User: The starting design is an 84-residue minibinder against a response regulator from Alphaproteobacteria.

Target: MSCDKTILLVEDEPLIMMDLEFAAQDRGCGVLCAIDVATALRHLDGDTPVDVAVLDVTLKNEETCLPVAEELDRRGIPYILHSGDLNRTDETVQRLGRQHIQKPSDSRKVIAAALSSLERQPADAD

Starting design: SRIARAAAEIEELLRMLERYREWLKGLHARLTSRRAAQLIRAGASAEETMREVEEVAREVIREVAGLEARYYKAIREVIERALQ

Folding the sequences together gives this model.
Amino acid sequence: MSCDKTILLVEDEPLIMMDLEFAAQDRGCGVLCAIDVATALRHLDGDTPVDVAVLDVTLKNEETCLPVAEELDRRGIPYILHSGDLNRTDETVQRLGRQHIQKPSDSRKVIAAALSSLERQPADAD
Amino acid sequence: SRIARAAAEIEELLRMLERYREWLKGLHARLTSRRAAQLIRAGASAEETMREVEEVAREVIREVAGLEARYYKAIREVIERALQ
């Protein structure tokens, strides 16, 4: 699954972000990193098209990924959820209904899942 | 009962903490190795390389401490609810 795609990584923990970034780079993918909702939305408004996203469900200060998920949905960009360690009954995960990988997980598996969502998100003609 | 449910919740939290802690240690090994290789490739001195490797280790220590604090708080909350 080598690619020339760009992955938006929304993650506020530095080591996890670094590991995800390395895993994406090992697949040949471009990466845009965001530690919060505002940065993620700026990337979506930027010049580099985003093909798929990996969203941490809960960010710092109890901020959730919902605004980013809504904007991704508006743009038709697929995404997966990478949920936090302590919110075992995640109302947000249930509402979004996307593939969910709970931390801790191998970052290579997380990136592979994100890329697979591109293959499973056909155009409306499908 | 409340006590039995609380005990089960605490056991689950402890399993999650241990799994996450072990994962962070493995992460440290991968990130240290990858960062060192990048610096050697770029011609960094041994001193520069060691300094960056130590920074990754310090970040792991900080994240483990943060993780443990979050789990300890969650466990205390389970106990408090069971005692209401």
């Amino acid at each position: 699954m080598s690619c020339d795609k760009t992955i938006l990584l929304v993650e506020d923990e530095p080591l996890i972000m670094m590991d995800l970034e390395f895993a994406a780079q090992d697949r040949g993918c471009g990466v845009l990193c965001a530690i919060d909702v505002a940065t993620a939305l700026r990337h979506l408004d930027g010049d580099t098209p985003v093909d798929v996203a990996v969203l941490d469900v809960t960010l710092k200060n109890e901020e959730t990924c919902l605004p980013v998920a809504e904007e991704l949905d508006r743009r038709g960009i697929p995404y997966i959820l990478h949920s936090g360690d302590l919110n075992r009954t995640d109302e947000t995960v249930q509402r979004l209904g996307r593939q969910h990988i709970q931390k801790p997980s191998d970052s290579r598996k997380v990136i592979a899942a994100a890329l697979s969502s591109l293959e499973r998100q056909p155009a409306d003609a499908d | 009962s409340r006590i039995a449910r609380a005990a089960a919740e605490i056991e689950e939290l402890l399993r999650m903490l241990e799994r996450y802690r072990e994962w962070l240690k493995g992460l440290h090994a991968r990130l240290t190795s990858r960062r060192a290789a990048q610096l050697i490739r770029a011609g960094a001195s041994a001193e520069e390389t060691m300094r960056e490797v130590e920074e990754v280790a310090r970040e792991v220590i900080r994240e483990v401490a943060g993780l443990e604090a979050r789990y300890y708080k969650a466990i205390r909350e389970v106990i408090e609810r069971a005692l209401q």

How does it sit?

Reply: Binder helix 1 lays W23, L27 and L31 across target L15, I16, M18, D19 and F22, while its R30 and R34 form salt bridges with target D19 and D26. Helix 2 meets target E13, P14, L15, D85 and L86. Every structure and binding outcome here is a prediction from modelling, not a measurement.

User: Call the best design so far the reference. Binder V56 only grazes target L15. Would you expect V56L to destabilise the complex?

Reply: No, the complex is predicted to be stabilised, and this design becomes the reference. L56 packs against target M18, and binder L27 gains contact with target I16. The longer side chain probably reaches nonpolar surface that valine cannot.

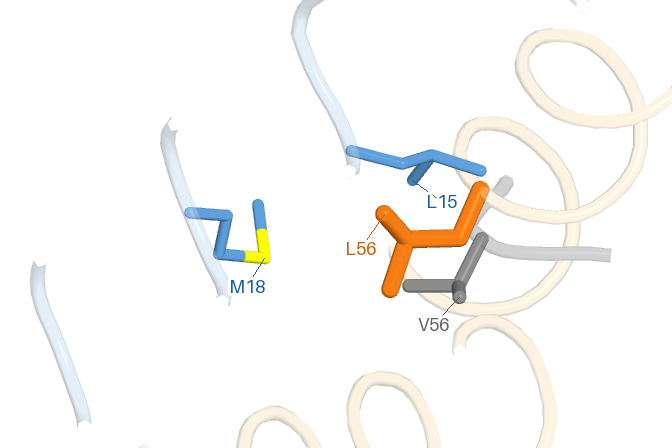
V56L beside target L15 and M18, with the old side chain gray, the new one orange and target residues blue. Dashes in these pictures mark polar contacts in a single prediction; some don't hold up in repeat predictions, and the text doesn't count them.

User: Binder Y20 hydrogen-bonds to target E13 and rests against I16 and K103. How does Y20T bind compared with the reference?

Reply: It is predicted to bind about as well, so the reference stays. T20 just brushes target D85 and P104, while binder Y71 gains a hydrogen bond to target D85, which may offset the lost contacts.

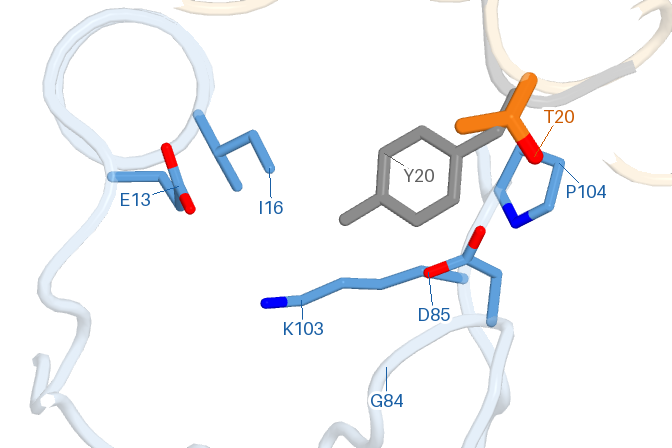
Y20T among target E13, I16, D85, K103 and P104.

User: Y20D/L27I replaces that tyrosine along with binder L27, which touches target L15, I16 and D19. Is it an improvement?

Reply: Yes, a predicted improvement, and both substitutions carry forward. D20 hardly reaches target K103 and P104, and I27 keeps target L15 and D19. Binder R19 gains a salt bridge to target D85 and binder L24 meets target I16, though binder Q38 leaves target F22. The new contacts may explain the gain, but neither substitution can be credited alone.

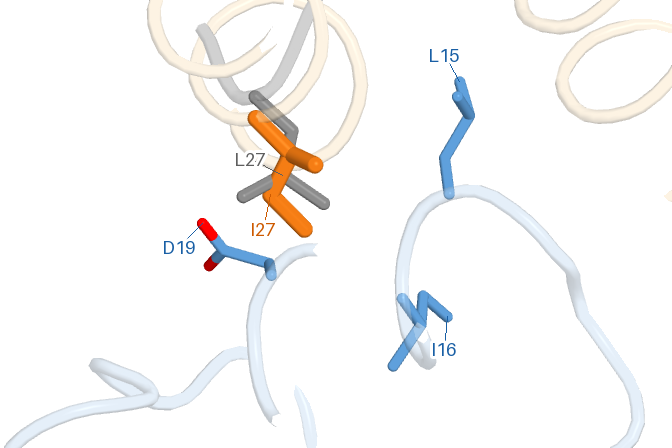
L27I beside target L15, I16 and D19.

User: Binder R30 pairs with target D19. Suppose R30W were present. Would the binder be poorer?

Reply: Yes, it is predicted to be far poorer, and R30 stays. The variant has no reliable modelled placement. Losing the salt bridge and adding a bulky ring are both plausible causes.

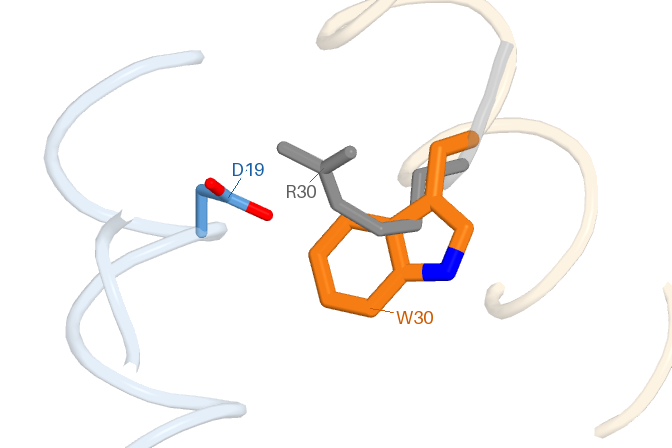
R30W overlaid on the reference pose, near target D19.

User: Binder V60 lies against target L15. True or false: V60Y would outperform the reference.

Reply: True, it is expected to outperform it, and it becomes the reference. Y60 touches the same target residue. The ring may cover that leucine more fully, though the contacts alone do not explain the gain.

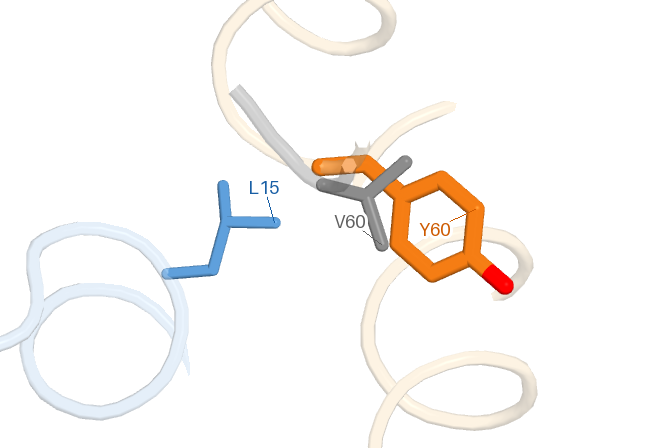
V60Y beside target L15.

User: Binder I27 rests on target L15 and D19. Would you expect I27H to destabilise the complex?

Reply: Yes, severe destabilisation is predicted, so I27 stays. No dependable bound arrangement emerges. A polar ring probably fits poorly against the nonpolar target L15.

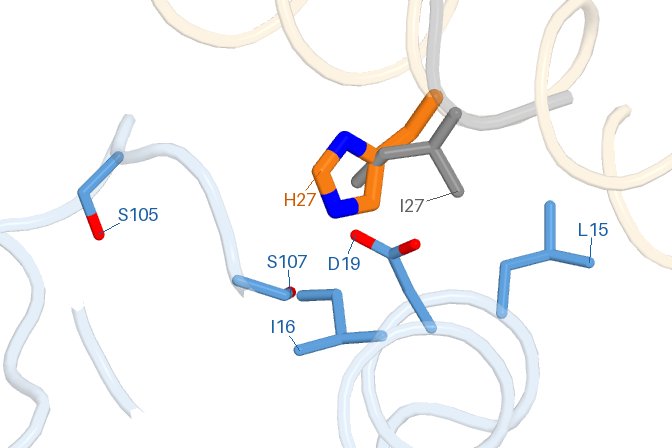
I27H among target L15, I16, D19, S105 and S107.

User: Binder L31 contacts target L15, M18, D19 and F22. Describe how L31V binds.

Reply: It is predicted to bind more tightly and becomes the reference. V31 gives up target L15 but keeps the others, and binder I27 gains target I16. A shorter side chain may let the helix settle more snugly.

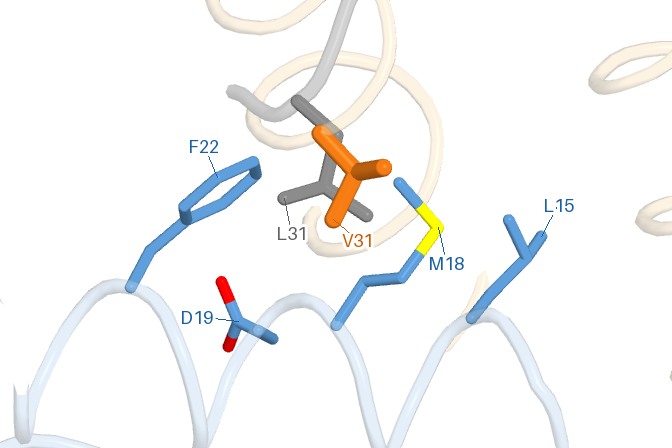
L31V beside target L15, M18, D19 and F22.

User: Binder M16 now touches target D85. Does M16R improve binding?

Reply: No, predicted binding is neither better nor worse, and M16 stays. R16 forms a salt bridge with target D85, but the cost of stripping water from the charges may cancel the benefit.

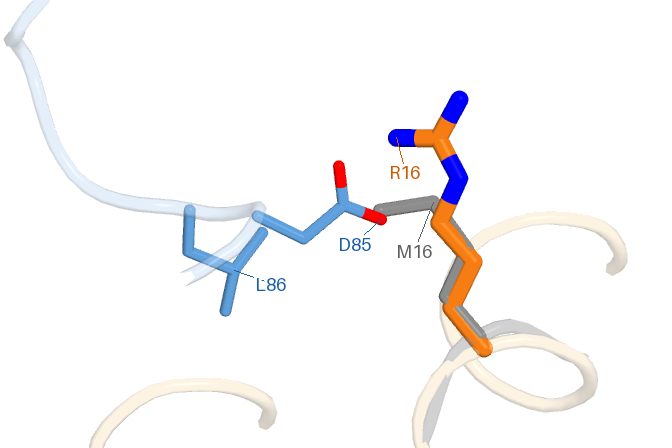
M16R near target D85 and L86.

User: Binder E63 touches target L15, hydrogen-bonds to its backbone and sits against the like-charged target E13. Would E63R make a poorer binder?

Reply: Yes, a poorer one by prediction, so E63 stays. R63 pairs with target E13 but loses the hydrogen bond and packing at L15. Binder H28 also leaves target L15, and binder A74 leaves target L86. Those losses apparently outweigh the better charge match.

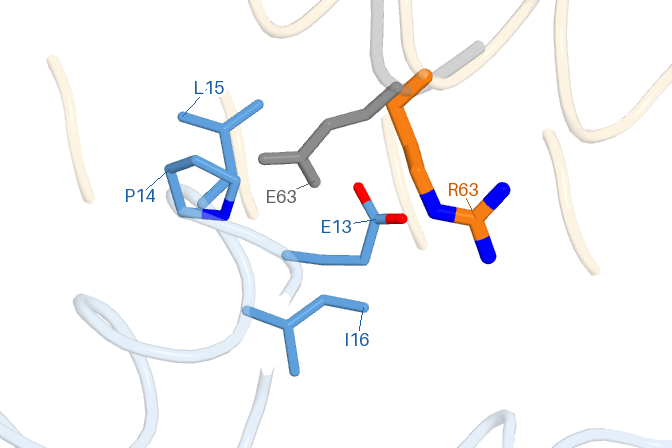
E63R beside target E13, P14, L15 and I16.

User: Binder M16 touches target D85, and binder I27 touches target L15, I16 and D19. True or false: M16Q/I27L would outperform the reference.

Reply: False, it is predicted to underperform by a wide margin, and neither substitution is kept. L27 has the same partners, while Q16 only skims target D85 and R88. Binder R19 loses target D85 and P104, binder A74 loses target L86, and binder D20 approaches target D85. Trading a salt bridge for repulsion could be costly, but the two substitutions' effects cannot be separated.

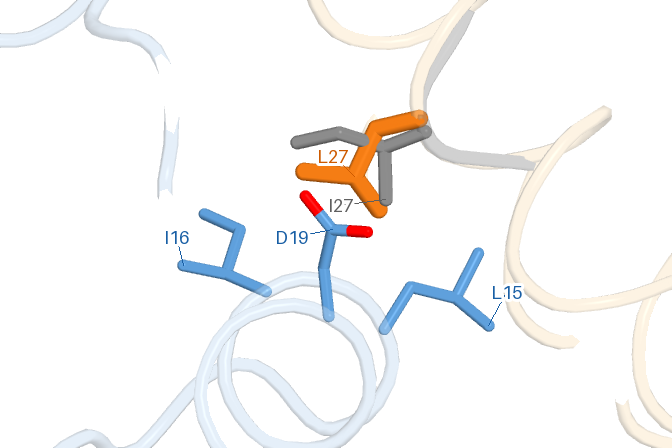
I27L beside target L15, I16 and D19.

User: With V31 in the binder, I27 reaches target I16 as well as L15 and D19. Would you expect I27H to destabilise this complex?

Reply: Yes, the predicted loss is again large, and the reference stands. The variant cannot be placed with confidence, suggesting that histidine suits this patch poorly whichever of leucine or valine occupies binder position 31.

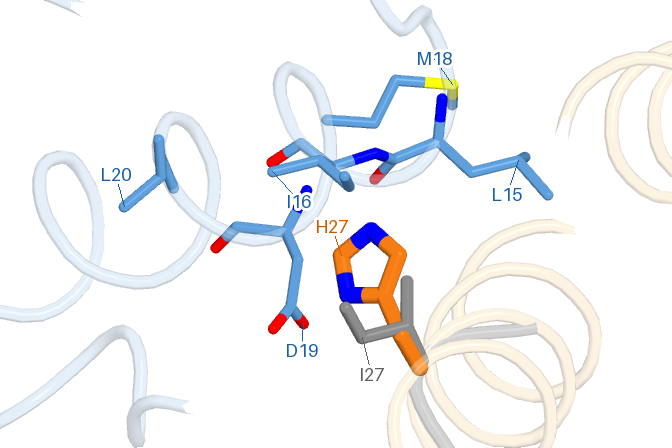
I27H overlaid on the reference pose, near target L15, I16, M18 and D19.

User: Binder Q38 is back against target F22 in the reference. How does Q38M compare?

Reply: Its predicted binding is about the same, so Q38 stays. M38 also rests on target F22, while binder A74 loses target L86. A more hydrophobic side chain seems to add little at this edge.

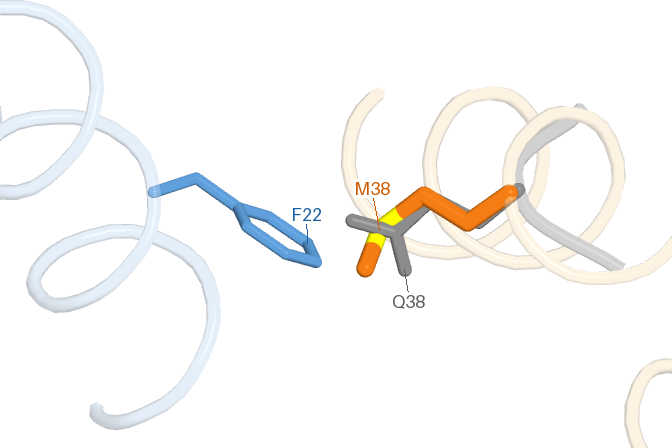
Q38M beside target F22.

User: Binder W23 packs against target I16, K103 and P104 and hydrogen-bonds to the S105 backbone. Binder Y71 touches target L86. Is W23D/Y71K an improvement?

Reply: No, a large predicted regression, and neither is kept. D23 touches target P104 and S105 without the hydrogen bond, and K71 pairs with target D85. Binder D20 and L24 pick up target P104, with D20 also hydrogen-bonding to target Q102. However, binder R19 loses target D85 and P104, and binder L24 loses target I16. Lost aromatic packing is a likely cause, though either substitution could be responsible.

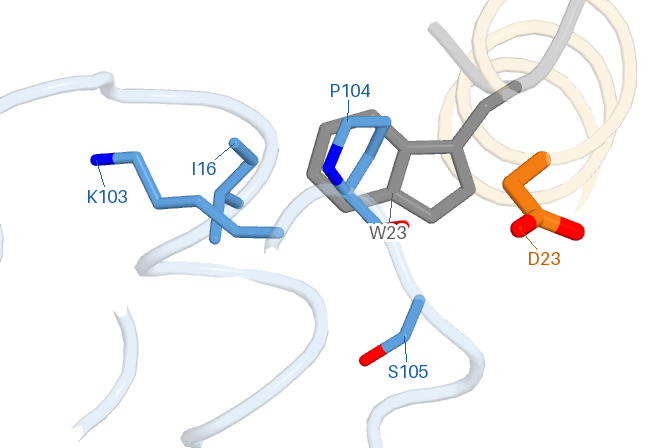
W23D among target I16, K103, P104 and S105.

User: Binder R35 grazes target M18, and binder E59 lies on target P14 and L15, near the like-charged E13. Suppose R35L/E59Q were present. Would binding suffer?

Reply: No, it is expected to be about as good, and the reference stays. L35 only brushes target M18 and F22, Q59 keeps the same packing, and binder D20 gains target P104. The repulsion removed at position 59 may simply be mild.

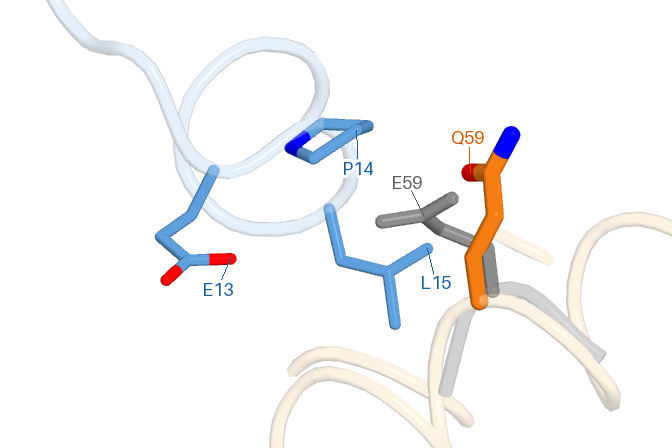
E59Q beside target E13, P14 and L15.

User: True or false: E59F, replacing that same glutamate on target P14 and L15, would outperform the reference.

Reply: False, the two are predicted to tie, so E59 stays. F59 keeps both partners, and binder E63 gains target P14. Position 59 appears to tolerate quite different chemistry.

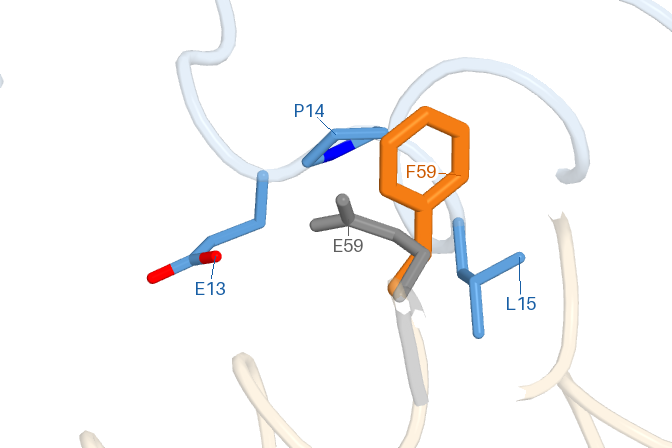
E59F beside target E13, P14 and L15.

User: Binder L24 leans on target I16. Would you expect L24Y to destabilise the complex?

Reply: No, predicted stability stays about the same, and L24 remains. Y24 keeps target I16 and adds packing and a hydrogen bond with E13, but binder H28 loses target L15. These changes may cancel.

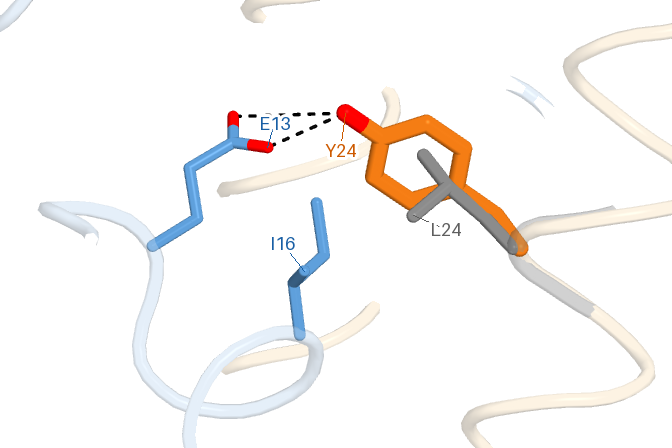
L24Y beside target E13 and I16.

User: Binder I27 sits on target L15, I16 and D19. Describe how I27R binds.

Reply: It is predicted to bind far more weakly, so I27 stays. No trustworthy pose is found. Although arginine could in principle pair with target D19, burying a long, charged side chain beside L15 and I16 is probably too costly.

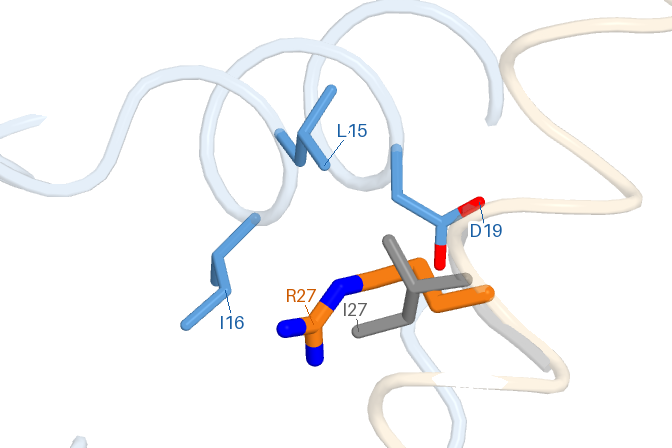
I27R overlaid on the reference pose, near target L15, I16 and D19.

User: Binder V31 contacts target M18, D19 and F22. Does V31G improve binding?

Reply: No, it is a predicted regression, and V31 stays. G31 scarcely reaches target M18 and F22. Valine seems to be the best fit of the residues tried, whereas glycine removes the packing and may loosen the helix.

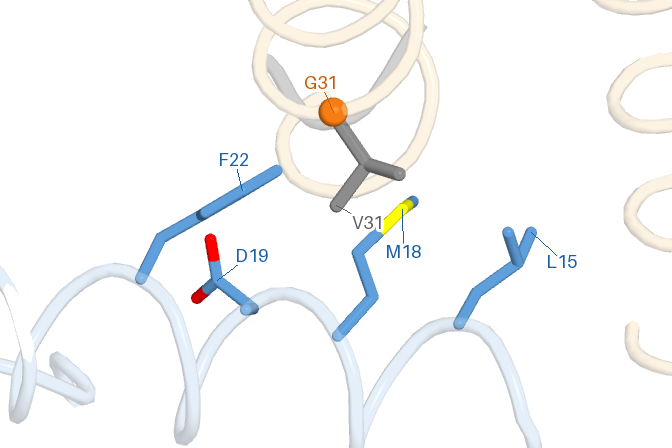
V31G beside target L15, M18, D19 and F22.

User: Binder A74 touches target L86. With A74S, would the binder be poorer?

Reply: No, it is predicted to be about as good, and A74 stays. S74 only grazes target L86, suggesting that this contact contributes little.

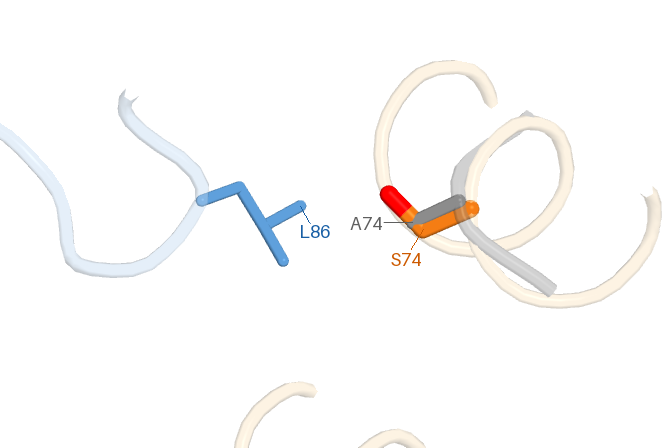
A74S beside target L86.

User: Which design is best overall?

Reply: The one carrying Y20D/L27I/L31V/V56L/V60Y. It is predicted to bind far better than the start, with a confidently modelled interface.

Its sequence: SRIARAAAEIEELLRMLERDREWLKGIHARVTSRRAAQLIRAGASAEETMREVEELAREYIREVAGLEARYYKAIREVIERALQ

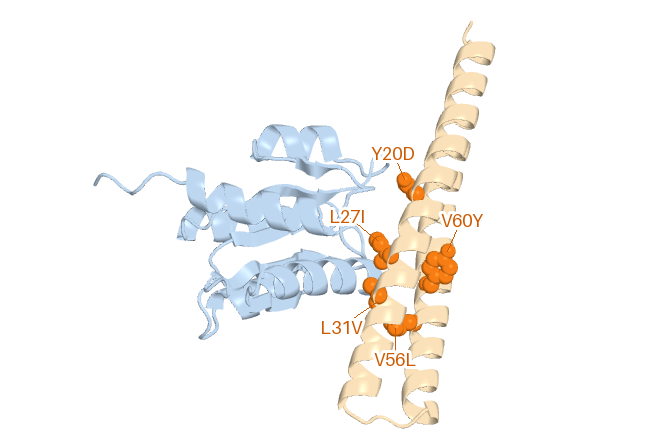
The whole complex, with the target pale blue, the binder pale orange and side chains that differ from the start as orange spheres.

User: What does this target want from a binder?

Reply: The predictions favor closely fitted nonpolar packing over target L15, I16, M18 and F22. On the binder, that means isoleucine at 27, valine rather than leucine or glycine at 31, and the larger leucine and tyrosine at 56 and 60.

Around that patch, they favor keeping binder R30 paired with target D19 and binder E63 hydrogen-bonded to the target L15 backbone. Binder W23 and Y71, and the salt bridge from binder R19 to target D85, also look worth keeping, although that evidence comes from paired substitutions.

They disfavor histidine or arginine at binder position 27, tryptophan at 30 and charge reversal at 63. Positions 24, 35, 38, 59 and 74 tolerate the substitutions tried without benefiting, and an added salt bridge or hydrogen bond does not by itself ensure better predicted binding.